The target is a lumazine-binding protein from Pseudomonadota, possibly just one domain of it. The binder is a nanobody that sits against a short helix, the strand leading into it and the neighbouring loops.

Target sequence: MTQTQAVTALIDDYFNLAYEPKSRDFDTIFHPSCLIQWVDEGQLRTLSSQEYAALINGRQSPRSTGAPRDEAILSMAHVSDGLSTATVRVRIGNKLFNDHFVMHKIEGSWLIATKASAVVRTFD

Starting nanobody: QVQLVESGGGLVQAGGSLRLSCAASGFTVEDYLVAWYRQAPGKEREWVAAIYSTDGSTKYADSVKGRFTISRDNAKNTVYLQMNSLKPEDTAVYYCYVYIKKAYWGQGTQVTVSA

Here is the predicted structure of the unmutated complex.
Amino acid sequence: MTQTQAVTALIDDYFNLAYEPKSRDFDTIFHPSCLIQWVDEGQLRTLSSQEYAALINGRQSPRSTGAPRDEAILSMAHVSDGLSTATVRVRIGNKLFNDHFVMHKIEGSWLIATKASAVVRTFD
Amino acid sequence: QVQLVESGGGLVQAGGSLRLSCAASGFTVEDYLVAWYRQAPGKEREWVAAIYSTDGSTKYADSVKGRFTISRDNAKNTVYLQMNSLKPEDTAVYYCYVYIKKAYWGQGTQVTVSA
Repeated sequence: MTQTQAVTALIDDYFNLAYEPKSRDFDTIFHPSCLIQWVDEGQLRTLSSQEYAALINGRQSPRSTGAPRDEAILSMAHVSDGLSTATVRVRIGNKLFNDHFVMHKIEGSWLIATKASAVVRTFD
Repeated sequence: QVQLVESGGGLVQAGGSLRLSCAASGFTVEDYLVAWYRQAPGKEREWVAAIYSTDGSTKYADSVKGRFTISRDNAKNTVYLQMNSLKPEDTAVYYCYVYIKKAYWGQGTQVTVSA
């Protein structure tokens, strides 16, 4: 499996997790030390991996509400044999996000170690 | 085992106040995001408030901002929701929530706000 294939598979697992959290094991996608960041009301919010898991598992999932899917990999770069980055588009409910990922290969498995997110569109 | 037990619900007239308690066991409330959700009849469960472990900050849904306050007492391992200026639209079953490898919900406590 090429690095592009492995990183793409990880991102696809994330898209499925975001659409329906019960469809994937969060710990196979996000490293326990992962930080999740976005700007909310002019301030940087930072969540731990555990807090992010709590948020996505506590909300109504996009699947449960019948929300449309809109997902794409917008860019990908391989920084080294064990480090890749990507920017993706993902729709969650009525919001469209651009997410930027830092992904590491750790003990043979690729995991997300940073997620930075911005809302790029809100639907009515 | 992880358990959450809500209490403090009841019937109150509009403009009144209630304090809900969520007594936790099997984990330390300070170490996890703890949240309150509510579910009104015929509606989906909705998030109300959260207290975060990372920085101790609090966050509220727009519908309750300025009226509700989430807090915790780490010595009692308990999270509170102080509800002031209650409105009939606040009528719901209120649930305490934590996620520790899976979701845990309390049994819920009914809050009824009469006009």

Residues are numbered sequentially along each chain, not by an antibody scheme. On the target, the strand offers R45, T46, L47 and S48, the helix runs from Q50 to G58, and D40, E41, R59 and Q60 flank them. All structures and binding effects here are model predictions, so experiments could tell a different story.

## Candidate 1: Y97→F and K101→V

Both swaps are in the binder's CDR3. Y97 rests on target A54 and G58 and hydrogen-bonds to their backbone, while K101 forms a salt bridge with target D27.

The pair appears to impair predicted binding. The model cannot place this variant reliably, so its contacts are unknown. Losing the hydroxyl or the charge could each explain the drop, and the starting design remains the running best.

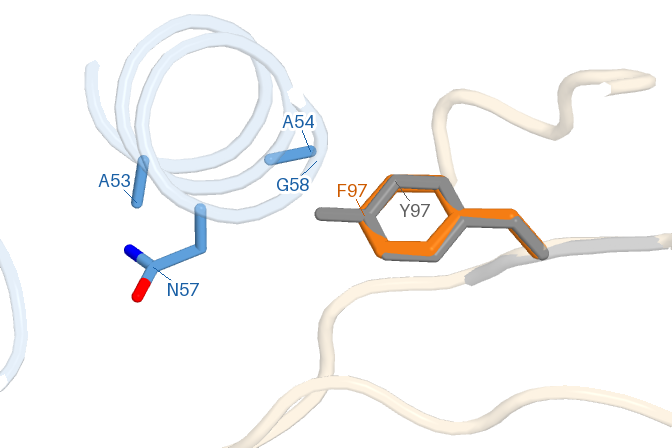
Y97→F laid onto the earlier pose, with the old side chain in gray, the new one in orange, and target A53, A54, N57 and G58 in blue. These views use one predicted model apiece and draw its polar contacts as dashes; the text goes by what most predictions agree on, which may be fewer bonds.

## Candidate 2: Y97→W

This time binder Y97, with its hold on target A54 and G58, changes alone.

What Y97→W does, basically, is reduce predicted binding. Again no trustworthy pose emerges. Tryptophan is bulkier and lacks the hydroxyl, so it probably cannot reproduce tyrosine's fit against the helix backbone. Y97 stays.

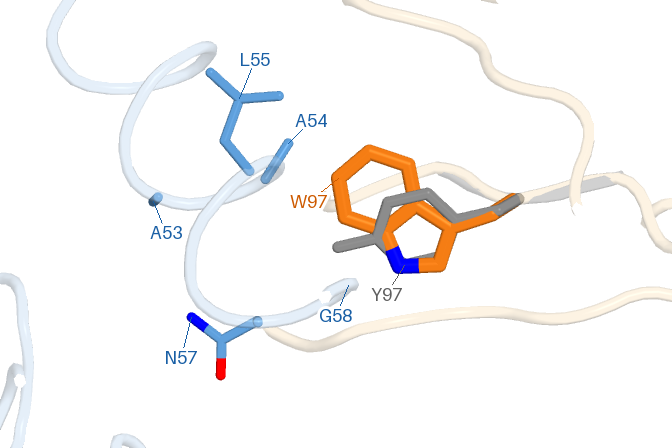
Y97→W laid onto the earlier pose, beside target A53, A54, L55, N57 and G58.

## Candidate 3: Y52→F and Y99→W

In the binder's CDR2, Y52 lies against target L47 and E51. In CDR3, Y99 covers target A53, A54 and N57.

Against the target, this variant is predicted to perform better than the running best. F52 keeps its neighbours and also reaches L55, while W99 covers the same patch and adds a hydrogen bond from its backbone to Q50. A less polar ring plausibly suits the leucines, and a broader one the small alanines. Either swap could be responsible, and both carry forward.

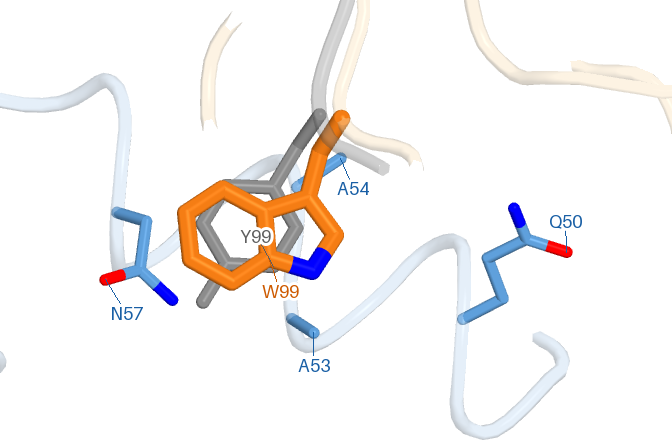
Y99→W with target Q50, A53, A54 and N57.

## Candidate 4: G56→N and A103→S

Neither G56 in the binder's CDR2 nor A103 in its CDR3 keeps steady contact with the target.

This form is expected to bind better than the running best. N56 makes no lasting contact either, and S103 only grazes target N57. Elsewhere, binder T54 settles against target S48, while framework Y37 loses its hydrogen bond to the backbone of target G58. These shifts don't clearly explain the gain, but both swaps are kept.

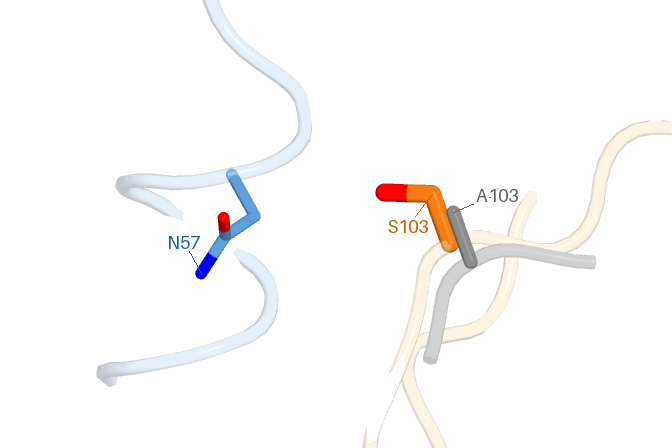
A103→S beside target N57.

## Candidate 5: E30→S

E30, in the binder's CDR1, has no regular partner on the target.

Once E30→S is introduced, the modelled interaction persists essentially unaltered. S30 also stays clear of the target. Binder Y37 gains a hydrogen bond to the backbone of target R59, and binder K59 no longer sits near the like charge of target R45, with no evident net benefit. The running best keeps E30.

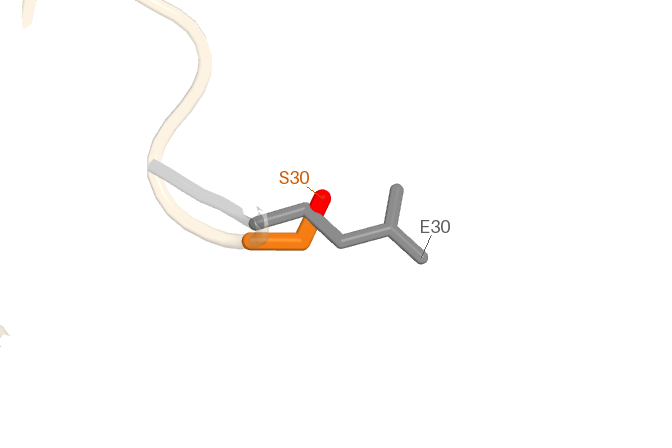
E30→S, with no target residue close enough to draw.

## Candidate 6: I100→N

The binder's I100, in CDR3, just brushes target Q50.

The predicted call on I100→N: no real difference. N100 gives up that light touch, and binder Y37 regains its hydrogen bond to the backbone of target G58. Position 100 seems to contribute little, and the swap is not adopted.

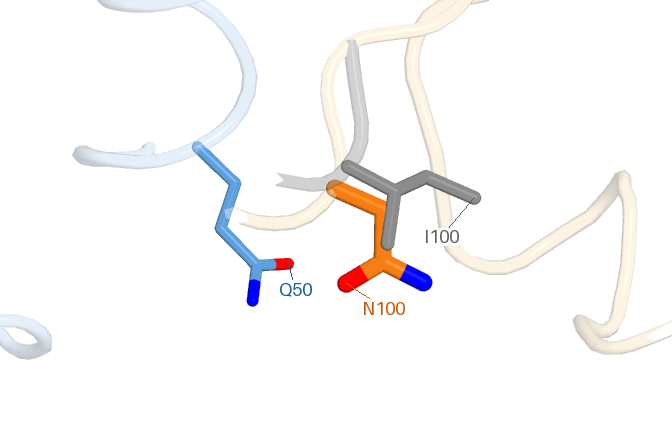
I100→N near target Q50.

## Candidate 7: L33→M and Y97→F

L33, in the binder's CDR1, nestles against target E51, A54 and L55. Binder Y97 still hydrogen-bonds to the helix backbone.

Together the swaps appear to impair binding in the model. M33 touches the same residues as leucine, and F97 still lies on A54 and G58 but cannot hydrogen-bond to them. Binder T54 also slips off target S48 and E51, and new backbone bonds from binder Y37 don't compensate. The missing hydroxyl is a reasonable suspect, though methionine may share the blame. Both swaps are dropped.

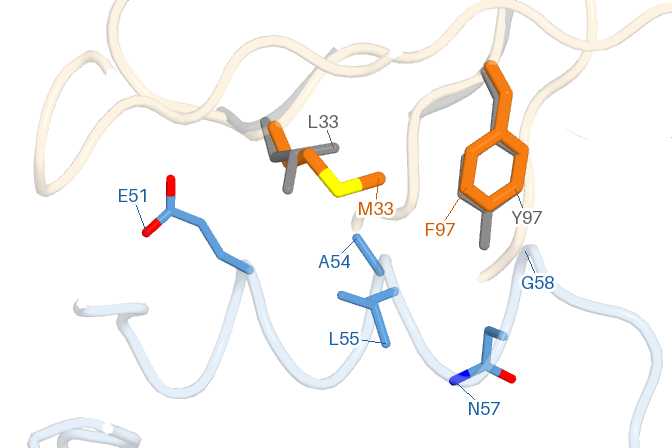
L33→M and Y97→F with target E51, A54, L55, N57 and G58.

## Candidate 8: L33→F

Here binder L33 changes alone, in its spot among target E51, A54 and L55.

What L33→F does is sharply reduce predicted binding. F33 still meets E51 and A54 but loses L55. The space probably suits a compact, branched side chain better than a large rigid ring, so leucine stays.

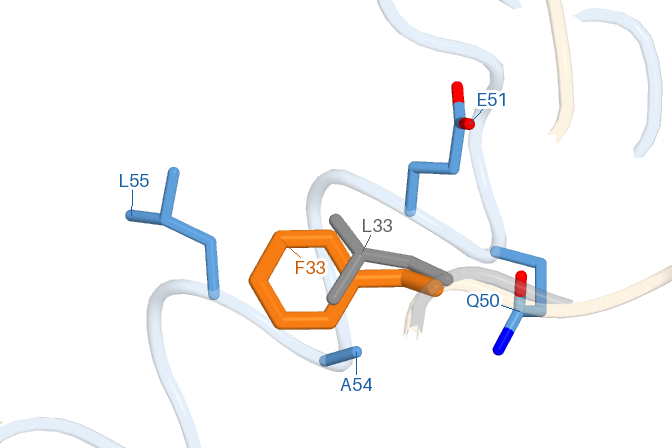
L33→F with target Q50, E51, A54 and L55.

## Candidate 9: S103→Y

Binder S103 sits at the rim of the interface, lightly touching target N57.

The S103→Y variant is predicted to perform far worse than the running best. The model finds no dependable pose. A large ring may crowd the helix or disturb CDR3, and S103 is retained.

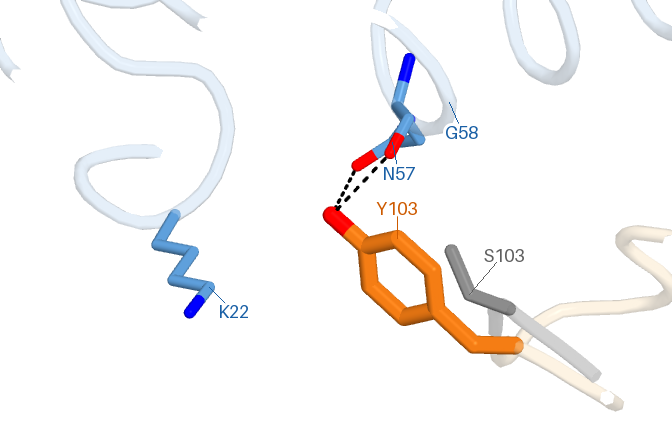
S103→Y with target K22, N57 and G58.

## Candidate 10: Y32→H

Y32, in the binder's CDR1, touched target Q50 in the starting design but has no steady contact in the running best.

Against the target, the Y32→H form performs better in the predictions. H32 makes no steady contact either. Binder T54, however, shifts from leaning on target S48 and E51 to lying along T46 and L47, and gains a hydrogen bond to the S48 backbone. The benefit may be indirect, through how CDR2 sits. H32 joins the running best.

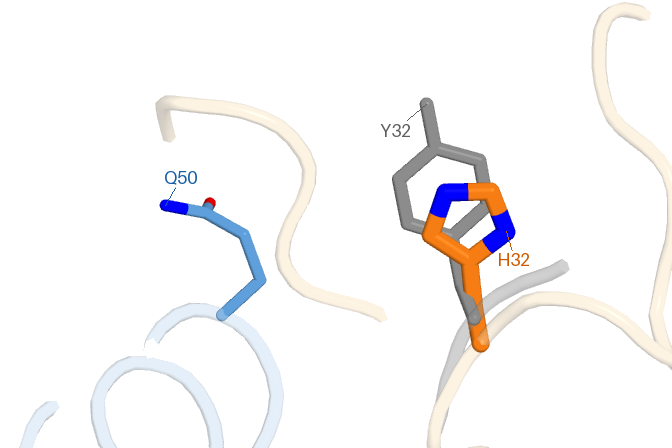
Y32→H near target Q50.

## Candidate 11: S53→H and W99→Q

In CDR2, binder S53 hydrogen-bonds to target E51 through both backbone and side chain. Binder W99 spreads over target Q50, A53, A54 and N57.

Once these swaps are introduced, the computed interaction weakens greatly, and the pose becomes uncertain. Histidine may be too large for serine's place, while glutamine gives up the broad aromatic face. Their effects can't be separated, and neither is kept.

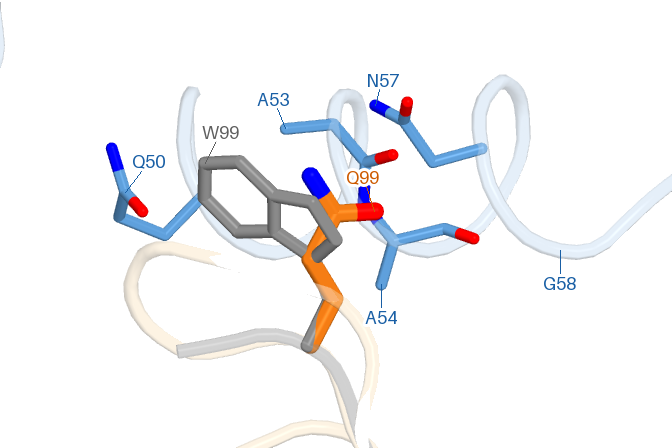
W99→Q laid onto the earlier pose, with target Q50, A53, A54, N57 and G58.

## Candidate 12: S53→K and Y97→T

These swaps replace binder S53, which grips target E51, and binder Y97, which lies on target A54 and G58 and bonds to the G58 backbone.

The predicted call: much worse, with no reliable pose. Lysine near a glutamate sounds attractive, but its long chain may not fit where serine does. Threonine keeps a hydroxyl, yet is probably too short to stand in for tyrosine. The running best is unchanged.

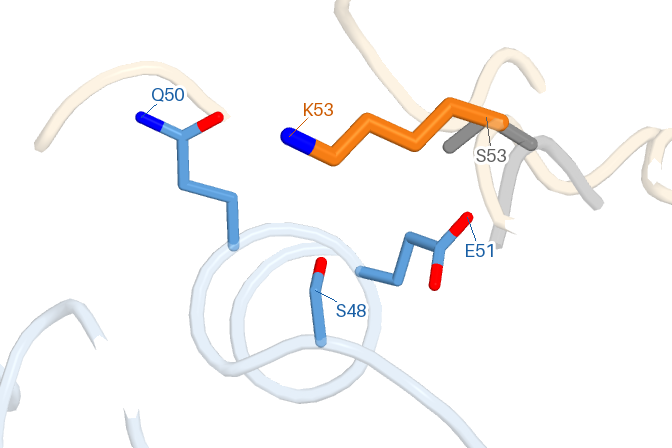
S53→K with target S48, Q50 and E51.

## Candidate 13: T54→L and W99→K

Binder T54 lies along target T46 and L47 and hydrogen-bonds to E51 and the S48 backbone. Binder W99 covers the helix from Q50 to N57.

The pair appears to impair predicted binding severely, and the model cannot settle on a pose. Leucine has no side-chain hydrogen bonds to offer, and lysine puts a charge over an alanine-rich patch. Either could be costly, and both are discarded.

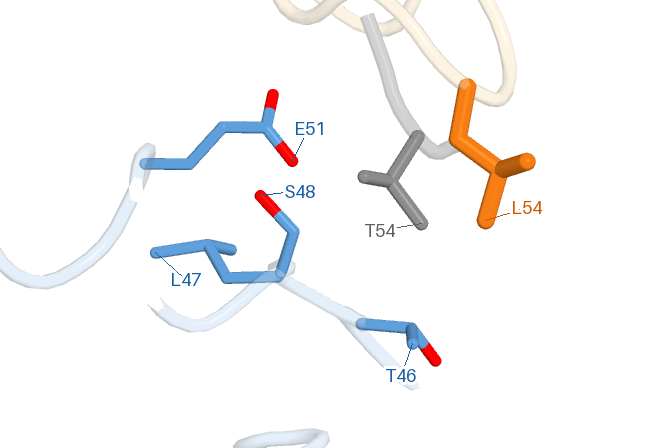
T54→L laid onto the earlier pose, with target T46, L47, S48 and E51.

## Candidate 14: S53→E and W99→Y

Binder S53, the partner of target E51, becomes acidic, and binder W99 on the helix face returns to its original tyrosine.

What this does, basically, is cut predicted binding heavily, leaving no credible pose. Tyrosine was compatible with this site in the starting design, so suspicion falls mainly on E53, which would face the like charge of E51. That swap is never tested alone, though. S53 and W99 stay.

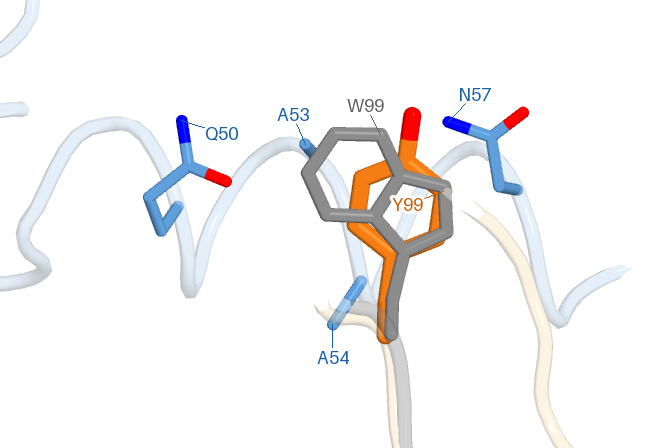
W99→Y laid onto the earlier pose, with target Q50, A53, A54 and N57.

## Candidate 15: T58→N and S103→G

Both binder residues are peripheral: T58 in CDR2 skims target R45, and S103 skims target N57.

This variant is predicted to perform worse than the running best. N58 keeps the faint contact with R45, while G103 loses touch with the target. Such small changes hardly explain the drop, although glycine could loosen CDR3. Neither swap carries forward.

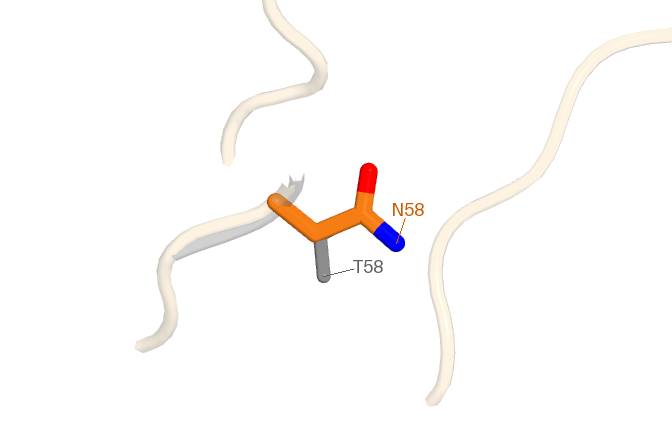
T58→N, with no target residue near enough to be shown.

## Candidate 16: T54→N

Binder T54 now changes alone, amid its contacts with target T46, L47, S48 and E51.

The T54→N form is expected to bind less well than the running best. N54 keeps its backbone bond to E51 and finds the T46 backbone, but loses the snug strand contact and the side-chain bonds to S48 and E51. Neighbouring binder D55 also loses its bond to the T46 backbone. Polarity alone seems insufficient here: threonine's short, branched shape probably places its hydroxyl just where it is needed. T54 stays.

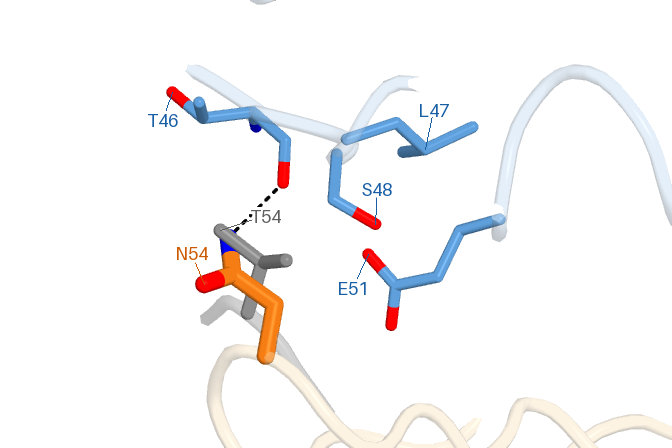
T54→N with target T46, L47, S48 and E51.

## Candidate 17: S57→G

S57, in the binder's CDR2, hydrogen-bonds to target R45.

Once S57→G is introduced, the predicted interaction strengthens. G57 hardly contacts R45, but binder D55 now lies against that arginine and forms a salt bridge with it, while binder K59 moves away from its like charge. Glycine likely supplies the room or flexibility for this better pairing, and the swap is kept.

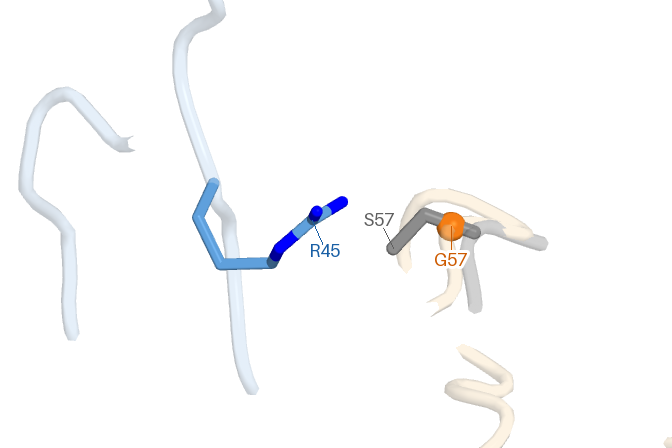
S57→G beside target R45.

## What the target wants

The best design overall carries Y32→H, Y52→F, G56→N, S57→G, Y99→W and A103→S. It is predicted to bind far better than the start, with a confidently modelled interface.

Final nanobody: QVQLVESGGGLVQAGGSLRLSCAASGFTVEDHLVAWYRQAPGKEREWVAAIFSTDNGTKYADSVKGRFTISRDNAKNTVYLQMNSLKPEDTAVYYCYVWIKKSYWGQGTQVTVSA

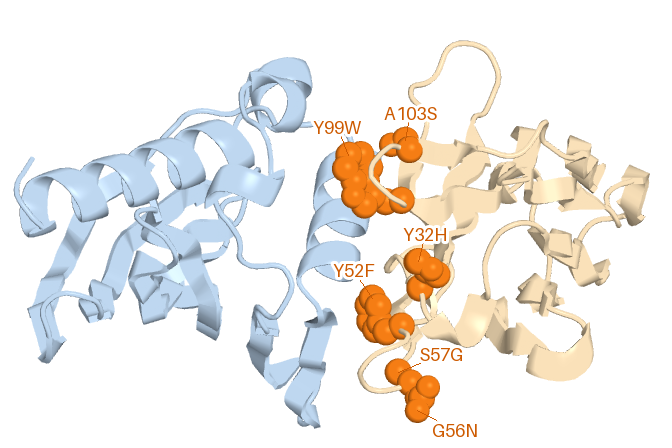
The final complex, with the target in pale blue, the binder in pale orange and the side chains that differ from the start as orange spheres.

On the target's helix, the predictions favor well-fitted hydrophobic and aromatic side chains. Binder L33 sits against E51, A54 and L55, W99 covers A53, A54 and N57, and Y97 combines a ring with a hydroxyl that reaches the G58 backbone. Framework Y37 adds bonds to the backbone of target G58 and R59.

Where strand meets helix, they favor small hydroxyl-bearing residues at binder positions 53 and 54 to hold target E51, with F52 resting on target R45 and L47. Around the edge, opposite charges pair up: binder D55 with target R45, apparently helped by glycine at 57, binder K59 with target D40, and binder K65 with target E41.

The predictions argue against a large ring at binder positions 33 or 103, and against replacing T54 or Y97. Larger or charged residues at 53 and non-aromatic ones at 99 also look risky, though they appear only in paired swaps. Positions 30 and 100 seem tolerant, while residues without steady contact, such as 32, can still shift predicted binding.